Engineer: What is the target, and where is the site?

Analyst: It is a LysR family transcriptional regulator from Alphaproteobacteria, possibly just one domain. The site is a largely helical surface with adjoining strands and loops.

Engineer: Here is the target sequence: MTDTPQPSLKPILRIHFSGQDRLGRGKMELLEHIRETGSISAAGRAMDMSYRRAWLLISELNHMFREPAVESQRGGQKGGGAALTPFGEELLRRFRGMETTLRAAIADDLDWLEANRSTDDASAEKP

The starting binder is an antibody Fv: VH: EVQLVESGGGLVQPGRSLRLSCTASGFTFSESDMDWVRQAPGKGLEWVAEIEGGGDKYHTEYAESVKGRFTISRDDSKSIVYLQMNSLRTEDTALYYCTRFEYLFIGAEHIYIMDVWGKGTTVTVSS VL: DIQMTQSPSSVSASVGDRVTITCRASQSIYKNLNWYQQKPGKAPKLLIYKASNLQSGVPSRFSGSGSGTDFTLTISSLQPEDFASYFCQQYAGLPLTFGGGTKVEME

Predicted structure:
């Protein structure tokens, strides 16, 4: 219950490559958390995600392109240090840029969609 | 010396329960992921269950064929991993191996290996 | 689930023969594949990890290759101790899955 406006609509960008490769919000959030924490394990916990699941996502991402997006900083261990590569930083920057551009480009359409949502006090309203 | 020793196998009737134990020594058990793999007589290897090590939460995973019937757990103070097997079926008849997984993230290389195996404990489910 | 199709299911060979075993994954697993050897009555032993890397103590007559969906284990000159079963195993996705195995038998 609130007398303030609802949050704006949130478009979701997902890029489907040939095969099974996909690039979207989950992988980008994981990259952000790795950059912030320096650890795949810590990044997984920030997303309420097991280390195994986070590790698998980063493994997928590191194989999607000519260059890896994430590399270890000191070698070796589960939960050890990790950082974005220059490619990973650029990928994240470009994806966020695409999201911003998309939202700006469809802002009027999002407004139209929001204006045509059902409302409680318009329950008897016709089309 | 790194060692895994399984116990608790035996002959049981369908519908009954068994608990397998695997005692570990020679490594930091609390940081290691532990798995059960089974092999039916004359057949190949089937992954059964995994329990993660390290951190506050022991994430578990199960093969679909055992989900809801088997429970993997661990006692880090005793260096033991358990497999509680309920509602046993004849197709659960197998030699059950305990194994250690190791994650390695070196550079951009992702390695996940079962590097230590026990000798197994036999479970026979027969009416 | 990622299915691992291993072939042949068995091979009869003589000491000195070159033996080739293949695994095919139902989707790309990159190089996330291990090979295990199992002798009768023994636990599996890691032979090759990440498609092509020999585990410590494994003789150089064993080699692995491949990436994507197609993988090969080769024994360049079969020795008497190599009569065993061989399994591939993928770790690119959950559940972890094994190939059906290949039994290498004396002819």
């Amino acid at each position: 219950m609130t007398d303030t406006p609802q949050p704006s609509l949130k478009p979701i960008l997902r890029i489907h490559f040939s095969g099974q490769d996909r690039l979207g919000r989950g992988k980008m959030e994981l990259l952000e958390h790795i950059r912030e924490t320096g650890s795949i394990s810590a990044a997984g916990r920030a997303m309420d995600m097991s280390y195994r699941r986070a590790w698998l996502l980063i493994s997928e991402l590191n194989h999607m392109f000519r260059e890896p997006a994430v590399e270890s900083q000191r070698g070796g261990q589960k939960g050890g240090g990790a950082a974005l590569t220059p490619f990973g930083e650029e990928l994240l920057r470009r994806f966020r840029g695409m999201e911003t551009t998309l939202r700006a480009a469809i802002a009027d359409d999002l407004d139209w969609l929001e204006a045509n949502r059902s409302t409680d006090d318009a329950s008897a309203e016709k089309p | 010396e790194v060692q895994l020793v399984e116990s608790g196998g035996g002959l049981v009737q369908p519908g009954r329960s068994l608990r397998l134990s695997c005692t570990a020594s020679g490594f930091t058990f609390s940081e290691s992921d532990m798995d059960w793999v089974r092999q039916a007589p004359g057949k190949g290897l089937e992954w059964v269950a995994e329990i993660e090590g390290g951190g506050d939460k022991y994430h578990t995973e199960y093969a679909e064929s055992v989900k809801g019937r088997f429970t993997i757990s661990r006692d880090d103070s005793k260096s033991i991993v358990y497999l509680q097997m309920n509602s046993l079926r004849t197709e659960d008849t197998a030699l059950y191996y305990c194994t250690r997984f190791e994650y390695l993230f070196i550079g951009a290389e992702h390695i996940y290996i079962m590097d230590v195996w026990g000798k197994g404990t036999t479970v026979t489910v027969s009416s | 689930d990622i299915q691992m199709t291993q072939s042949p299911s068995s091979v009869s060979a003589s000491v000195g023969d070159r033996v080739t075993i293949t695994c095919r994954a139902s989707q790309s697993i990159y190089k996330n594949l291990n090979w295990y050897q199992q002798k009768p009555g023994k636990a599996p032993k890691l032979l090759i990890y990440k498609a092509s890397n020999l585990q410590s103590g494994v003789p150089s007559r064993f080699s692995g290759s491949g990436s994507g969906t197609d993988f090969t284990l080769t024994i360049s000159s079969l020795q008497p101790e190599d009569f065993a079963s061989y399994f591939c195993q993928q770790y690119a996705g959950l559940p972890l899955t094994f190939g059906g195995g290949t039994k290498v038998e004396m002819e």

Analyst: Every structure, gain, loss and neutral effect here is a computational estimate rather than a measurement. Numbering runs sequentially along each chain. Binder residues carry VH or VL; the rest are the target's.

Engineer: Does changing VL glutamine 27 to serine gain or lose predicted affinity compared with the start?

Analyst: Neither; predicted affinity is conserved. This CDR-L1 glutamine rests against target Gln20, which the shorter serine hardly reaches, so that contact seems to matter little. The start remains the working design.

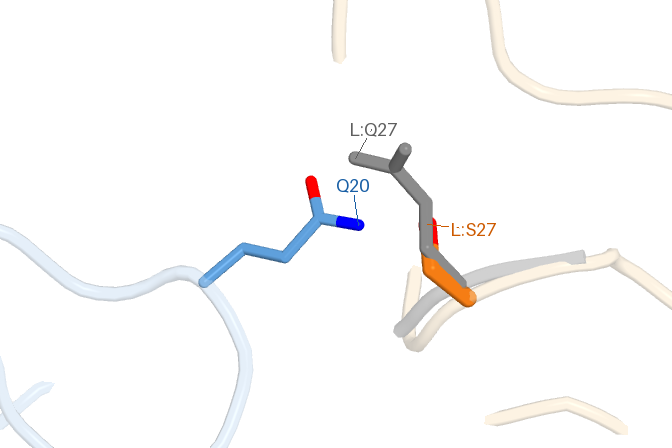
VL glutamine 27 to serine beside target Gln20, with the old side chain gray, the new one orange and the target blue. Only one of the repeated predictions is pictured each time, with dashes for its possible hydrogen bonds; the text goes by what most predictions agree on, which may be fewer bonds.

Engineer: Which is predicted to bind more tightly, the VH phenylalanine 105 to lysine mutant or the working design?

Analyst: The working design, by a wide predicted margin, so it stays. This CDR-H3 phenylalanine nestles against target Ile40, Val70, Glu71 and Ser72, while its backbone hydrogen-bonds to Ser72 and Gly76. The mutant cannot be placed reliably, but burying a charge in that partly nonpolar patch is probably costly.

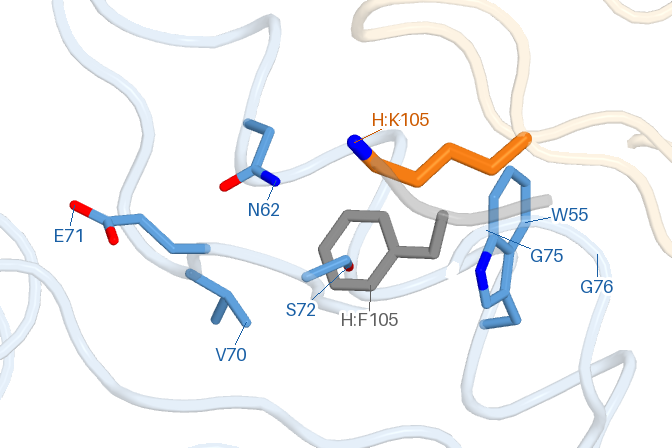
VH phenylalanine 105 to lysine, with target Trp55, Val70, Glu71 and Ser72.

Engineer: Is VH histidine 110 to leucine, together with VH isoleucine 111 to alanine, harmful or helpful to the complex?

Analyst: Harmful, the predictions say, and neither is kept. In CDR-H3, VH His110 lies against target Trp55, Ile58 and Ser59, while VH Ile111 has no consistent target contact. The mutant's binding arrangement is uncertain, so contacts cannot explain the loss, and either mutation could be responsible.

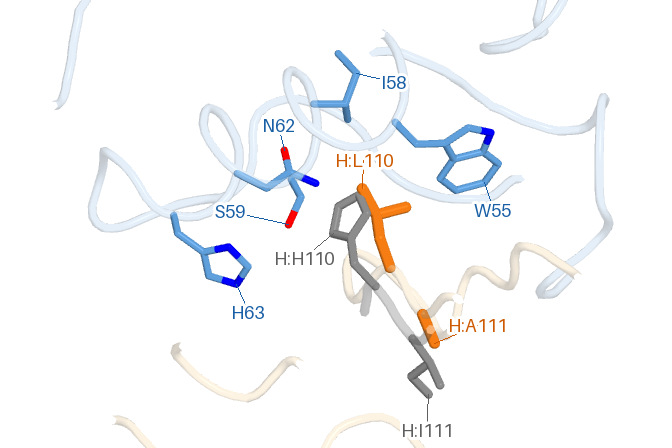
VH histidine 110 to leucine and VH isoleucine 111 to alanine, with target Trp55, Ile58 and Ser59.

Engineer: Is the interaction likely to be reinforced by VH histidine 110 to isoleucine?

Analyst: Yes, it is predicted to be reinforced. Isoleucine keeps the packing against target Trp55 and Ser59, though not Ile58, and the VH Glu31 backbone gains a hydrogen bond to Lys78. A branched, nonpolar side chain may suit the tryptophan's surface better than polar histidine. This mutant becomes the working design.

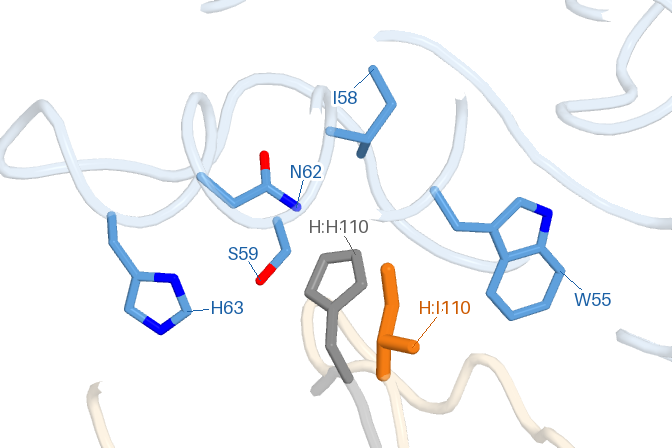
VH histidine 110 to isoleucine, with target Trp55, Ile58 and Ser59.

Engineer: Does VH tyrosine 103 to aspartate, paired with VL leucine 96 to glutamate, weaken or strengthen predicted binding?

Analyst: Neither; modelled binding is steady. In CDR-H3, the tyrosine leans on target Tyr51 and Lys78; aspartate keeps only Tyr51, adding a hydrogen bond to it. In CDR-L3, glutamate turns a glancing contact with Arg52 into a salt bridge. The polar gains may offset lost packing. Neither mutation is carried forward.

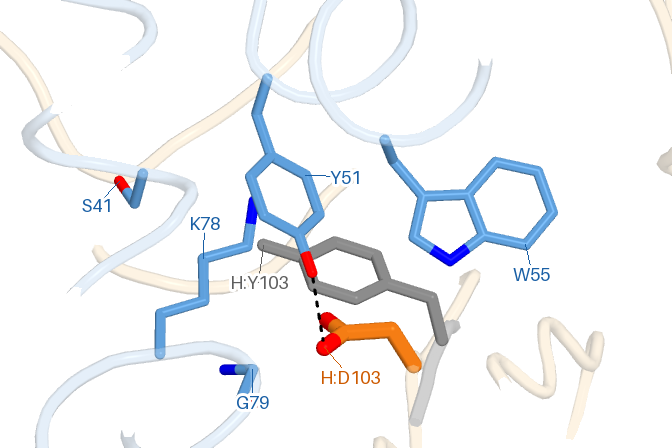
VH tyrosine 103 to aspartate, with target Tyr51, Trp55 and Lys78.

Engineer: Is the VH tyrosine 112 to methionine mutant expected to gain or lose affinity?

Analyst: It gains predicted affinity. This CDR-H3 tyrosine sits against target Arg52 and Trp55, whereas methionine meets Trp55 and Leu56, a nonpolar surface its flexible chain may fit better. Arg52 also gains a salt bridge with VH Asp35, and its backbone hydrogen-bonds to VH Tyr103 instead of VH Glu52. The methionine joins the working design.

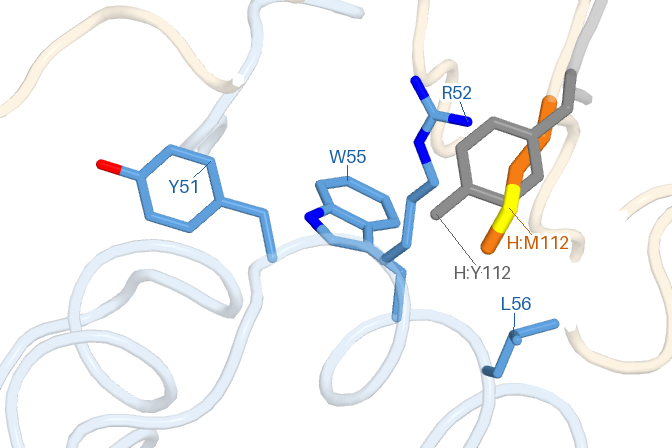
VH tyrosine 112 to methionine, with target Arg52, Trp55 and Leu56.

Engineer: Compare VH phenylalanine 105 to methionine with the working design: which is expected to bind more tightly?

Analyst: Neither; they look equivalent in the predictions. Methionine retains the ring's contacts with target Trp55, Val70, Glu71 and Ser72 but gives up Ile40 and Ala82. That suggests nonpolar bulk matters more here than aromaticity. The phenylalanine stays.

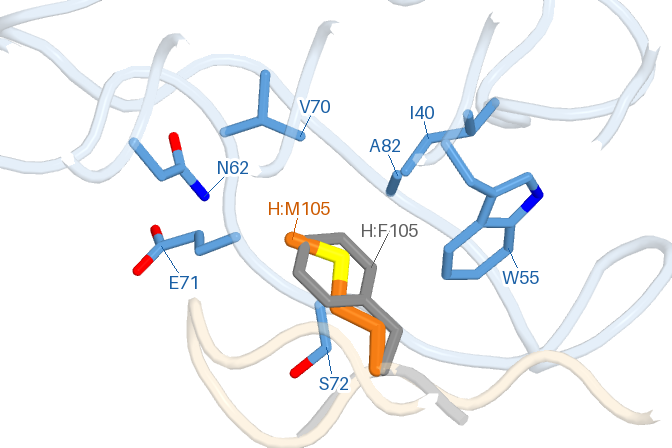
VH phenylalanine 105 to methionine, with target Ile40, Trp55, Val70 and Ala82.

Engineer: Is VH glutamate 50 to tryptophan, with VH glycine 53 to phenylalanine, harmful or helpful?

Analyst: Neither; the computed effect is roughly neutral. Both lie in CDR-H2. Tryptophan forfeits the salt bridge to target Arg52 but rests against it and Ser50. Phenylalanine replaces glycine's backbone hydrogen bond to Tyr51 with packing. VH Asp33 picks up a salt bridge to Arg52, which may compensate. The working design is unchanged.

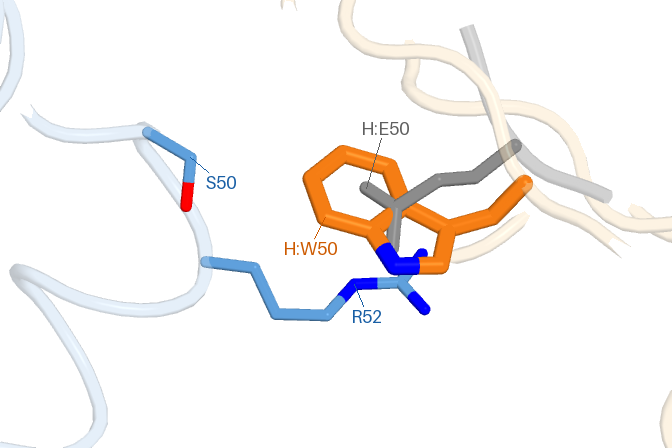
VH glutamate 50 to tryptophan, with target Ser50 and Arg52.

Engineer: Is VL asparagine 32 to threonine likely to reinforce the interaction?

Analyst: No, it is expected to leave it as is. This CDR-L1 asparagine hydrogen-bonds to target Ser59, while threonine only grazes Ser59 and His63. The bond appears dispensable, perhaps because water can replace it. The asparagine is retained.

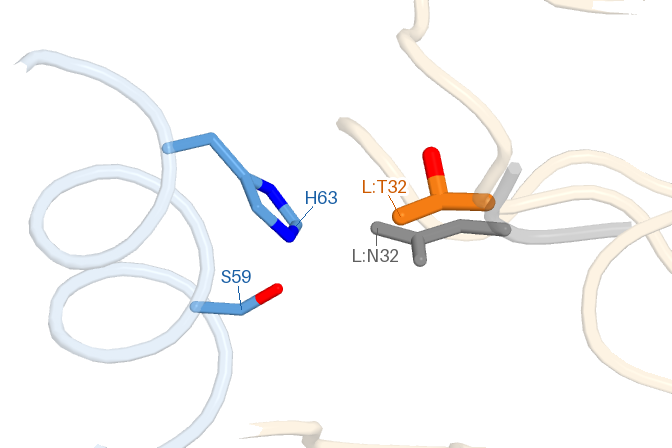
VL asparagine 32 to threonine, with target Ser59 and His63.

Engineer: Does VH phenylalanine 101 to alanine, plus VL alanine 92 to tyrosine, weaken or strengthen modelled binding?

Analyst: It weakens predicted binding. The CDR-H3 phenylalanine lies against target Arg52, a contact alanine loses. The CDR-L3 tyrosine merely brushes Leu56, as its predecessor does, along with Ser59 and Glu60. VH Ile110 also loses Ile58 and VH Met112 loses Leu56, although VH Glu61 gains a salt bridge to Arg53. Lost packing is a plausible cause, but neither mutation can be blamed alone. Both are dropped.

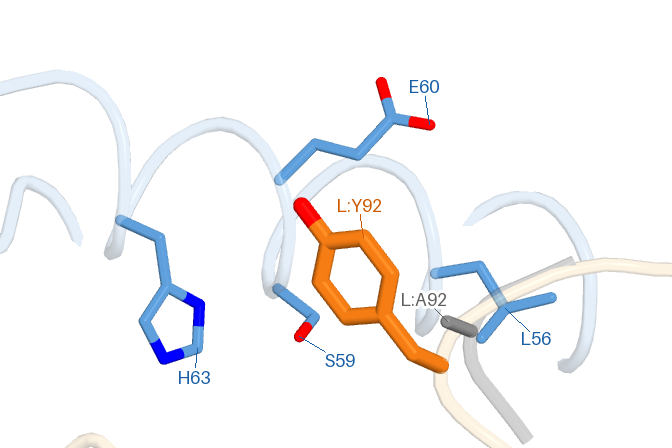
VL alanine 92 to tyrosine, with target Leu56, Ser59 and Glu60.

Engineer: Is predicted affinity gained or lost with VL tyrosine 30 to valine?

Analyst: Neither; computed affinity is conserved. Valine preserves this CDR-L1 position's contact with target His63 but lacks the hydroxyl that bonds to Asp21. The hydrogen bond from VL Asn32 to Ser59 goes too, again suggesting that this loop's polar contacts add little. The tyrosine stays.

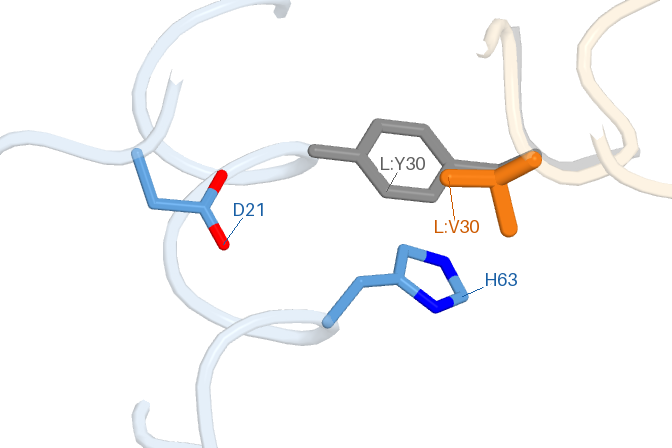
VL tyrosine 30 to valine, with target Asp21 and His63.

Engineer: Which has the tighter predicted binding, the working design or a mutant combining VH glutamate 52 to aspartate with VH phenylalanine 105 to leucine?

Analyst: The mutant, according to the predictions. In CDR-H2, aspartate keeps glutamate's packing against target Ser50 and Tyr51 and its hydrogen bond to the Tyr51 backbone. Leucine holds Trp55, Glu71, Ser72 and Ala82 but releases Ile40 and Val70. Elsewhere, VH Asp33 gains a salt bridge to Arg52, the VH Gly54 backbone bonds to Tyr51, and VH His59 bonds to the Asp48 backbone. The shorter acid may let its loop settle closer, but the credit belongs to the pair. Both enter the working design.

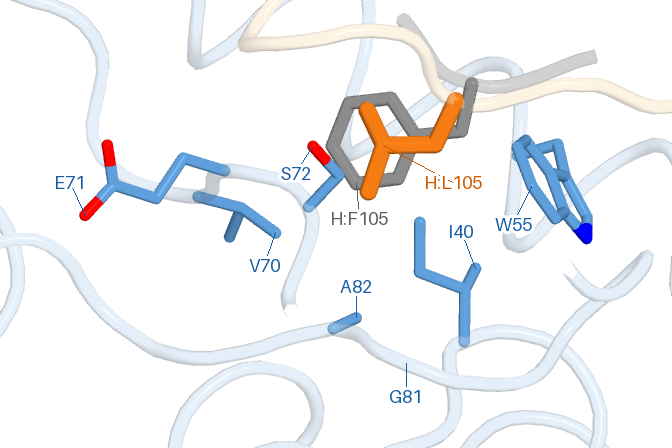
VH phenylalanine 105 to leucine, with target Trp55, Glu71, Ser72 and Ala82.

Engineer: Is VH aspartate 52 to leucine harmful or helpful?

Analyst: Harmful, as modelled. Leucine still touches target Tyr51 but cannot hydrogen-bond to its backbone, and it loses Ser50. The salt bridge from VH Asp33 to Arg52 disappears, as do backbone hydrogen bonds from VH Gly53 to Tyr51 and VH Gly54 to Arg45. A carboxylate here, whether aspartate or glutamate, probably anchors the loop. The aspartate stays.

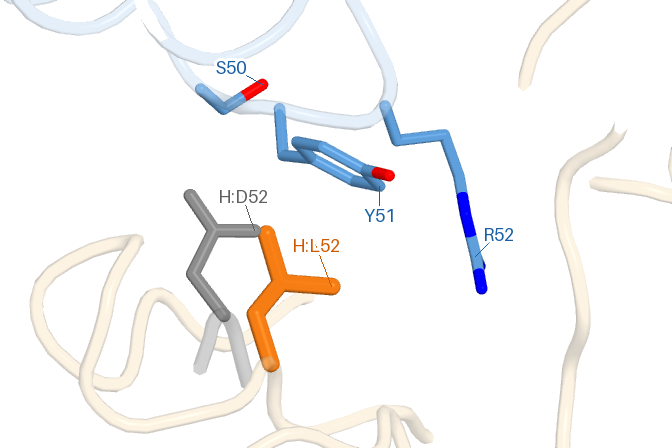
VH aspartate 52 to leucine, with target Ser50, Tyr51 and Arg52.

Engineer: Is the interaction likely to be reinforced by VH histidine 59 to asparagine?

Analyst: No, it is predicted to stay about the same. This CDR-H2 histidine hydrogen-bonds to target Asp48 and lies along Asp48, Met49 and Ser50. Asparagine leaves Asp48, keeps the others and bonds to the Met49 backbone. VH Glu61 gains a hydrogen bond to Ser50 and a salt bridge to Arg53, possibly evening the trade. The histidine is kept.

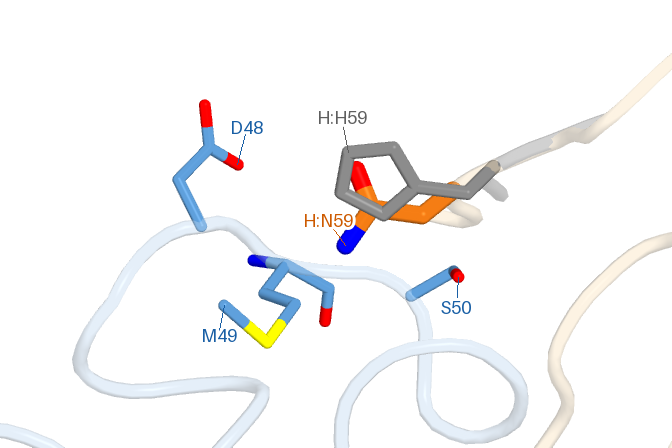
VH histidine 59 to asparagine, with target Asp48, Met49 and Ser50.

Engineer: Which design ranks best overall?

Analyst: The one whose VH carries glutamate 52 to aspartate, phenylalanine 105 to leucine, histidine 110 to isoleucine and tyrosine 112 to methionine. Its predicted binding is far better than the start's, and its interface is modelled with confidence.

Its sequence is: VH: EVQLVESGGGLVQPGRSLRLSCTASGFTFSESDMDWVRQAPGKGLEWVAEIDGGGDKYHTEYAESVKGRFTISRDDSKSIVYLQMNSLRTEDTALYYCTRFEYLLIGAEIIMIMDVWGKGTTVTVSS VL: DIQMTQSPSSVSASVGDRVTITCRASQSIYKNLNWYQQKPGKAPKLLIYKASNLQSGVPSRFSGSGSGTDFTLTISSLQPEDFASYFCQQYAGLPLTFGGGTKVEME

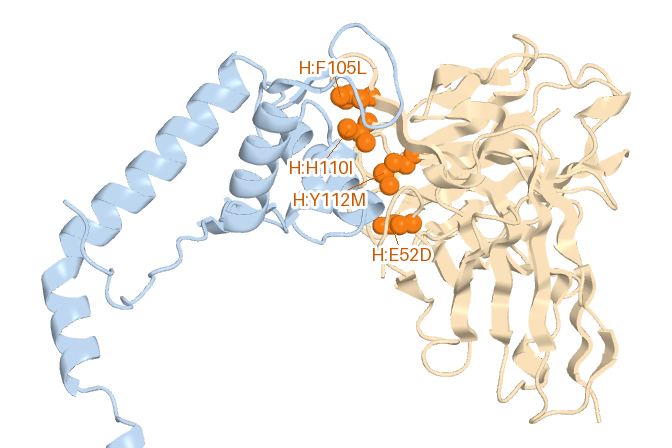
The whole final complex, with the target pale blue, the binder pale orange and side chains that differ from the start as orange spheres.

Engineer: What does this target want from a binder?

Analyst: The predictions favor nonpolar CDR-H3 side chains around target Trp55: VH Ile110, VH Met112 and a hydrophobic residue at VH 105, where phenylalanine and methionine are comparable and leucine works alongside VH Asp52. They also favor an acid at VH 52, hydrogen-bonded to the Tyr51 backbone. In the best design, target Arg52 is surrounded by the charges of VH Asp33, VH Asp35 and VH Glu50 and the rings of VH Phe101 and VH Tyr103, though that arrangement tolerates some exchange.

VL 27, VL 30, VL 32 and VH 59 accept the substitutions tried. The predictions argue against lysine at VH 105 above all, and also against leucine at VH 52, VH Leu110 paired with VH Ala111, and VH Ala101 paired with VL Tyr92.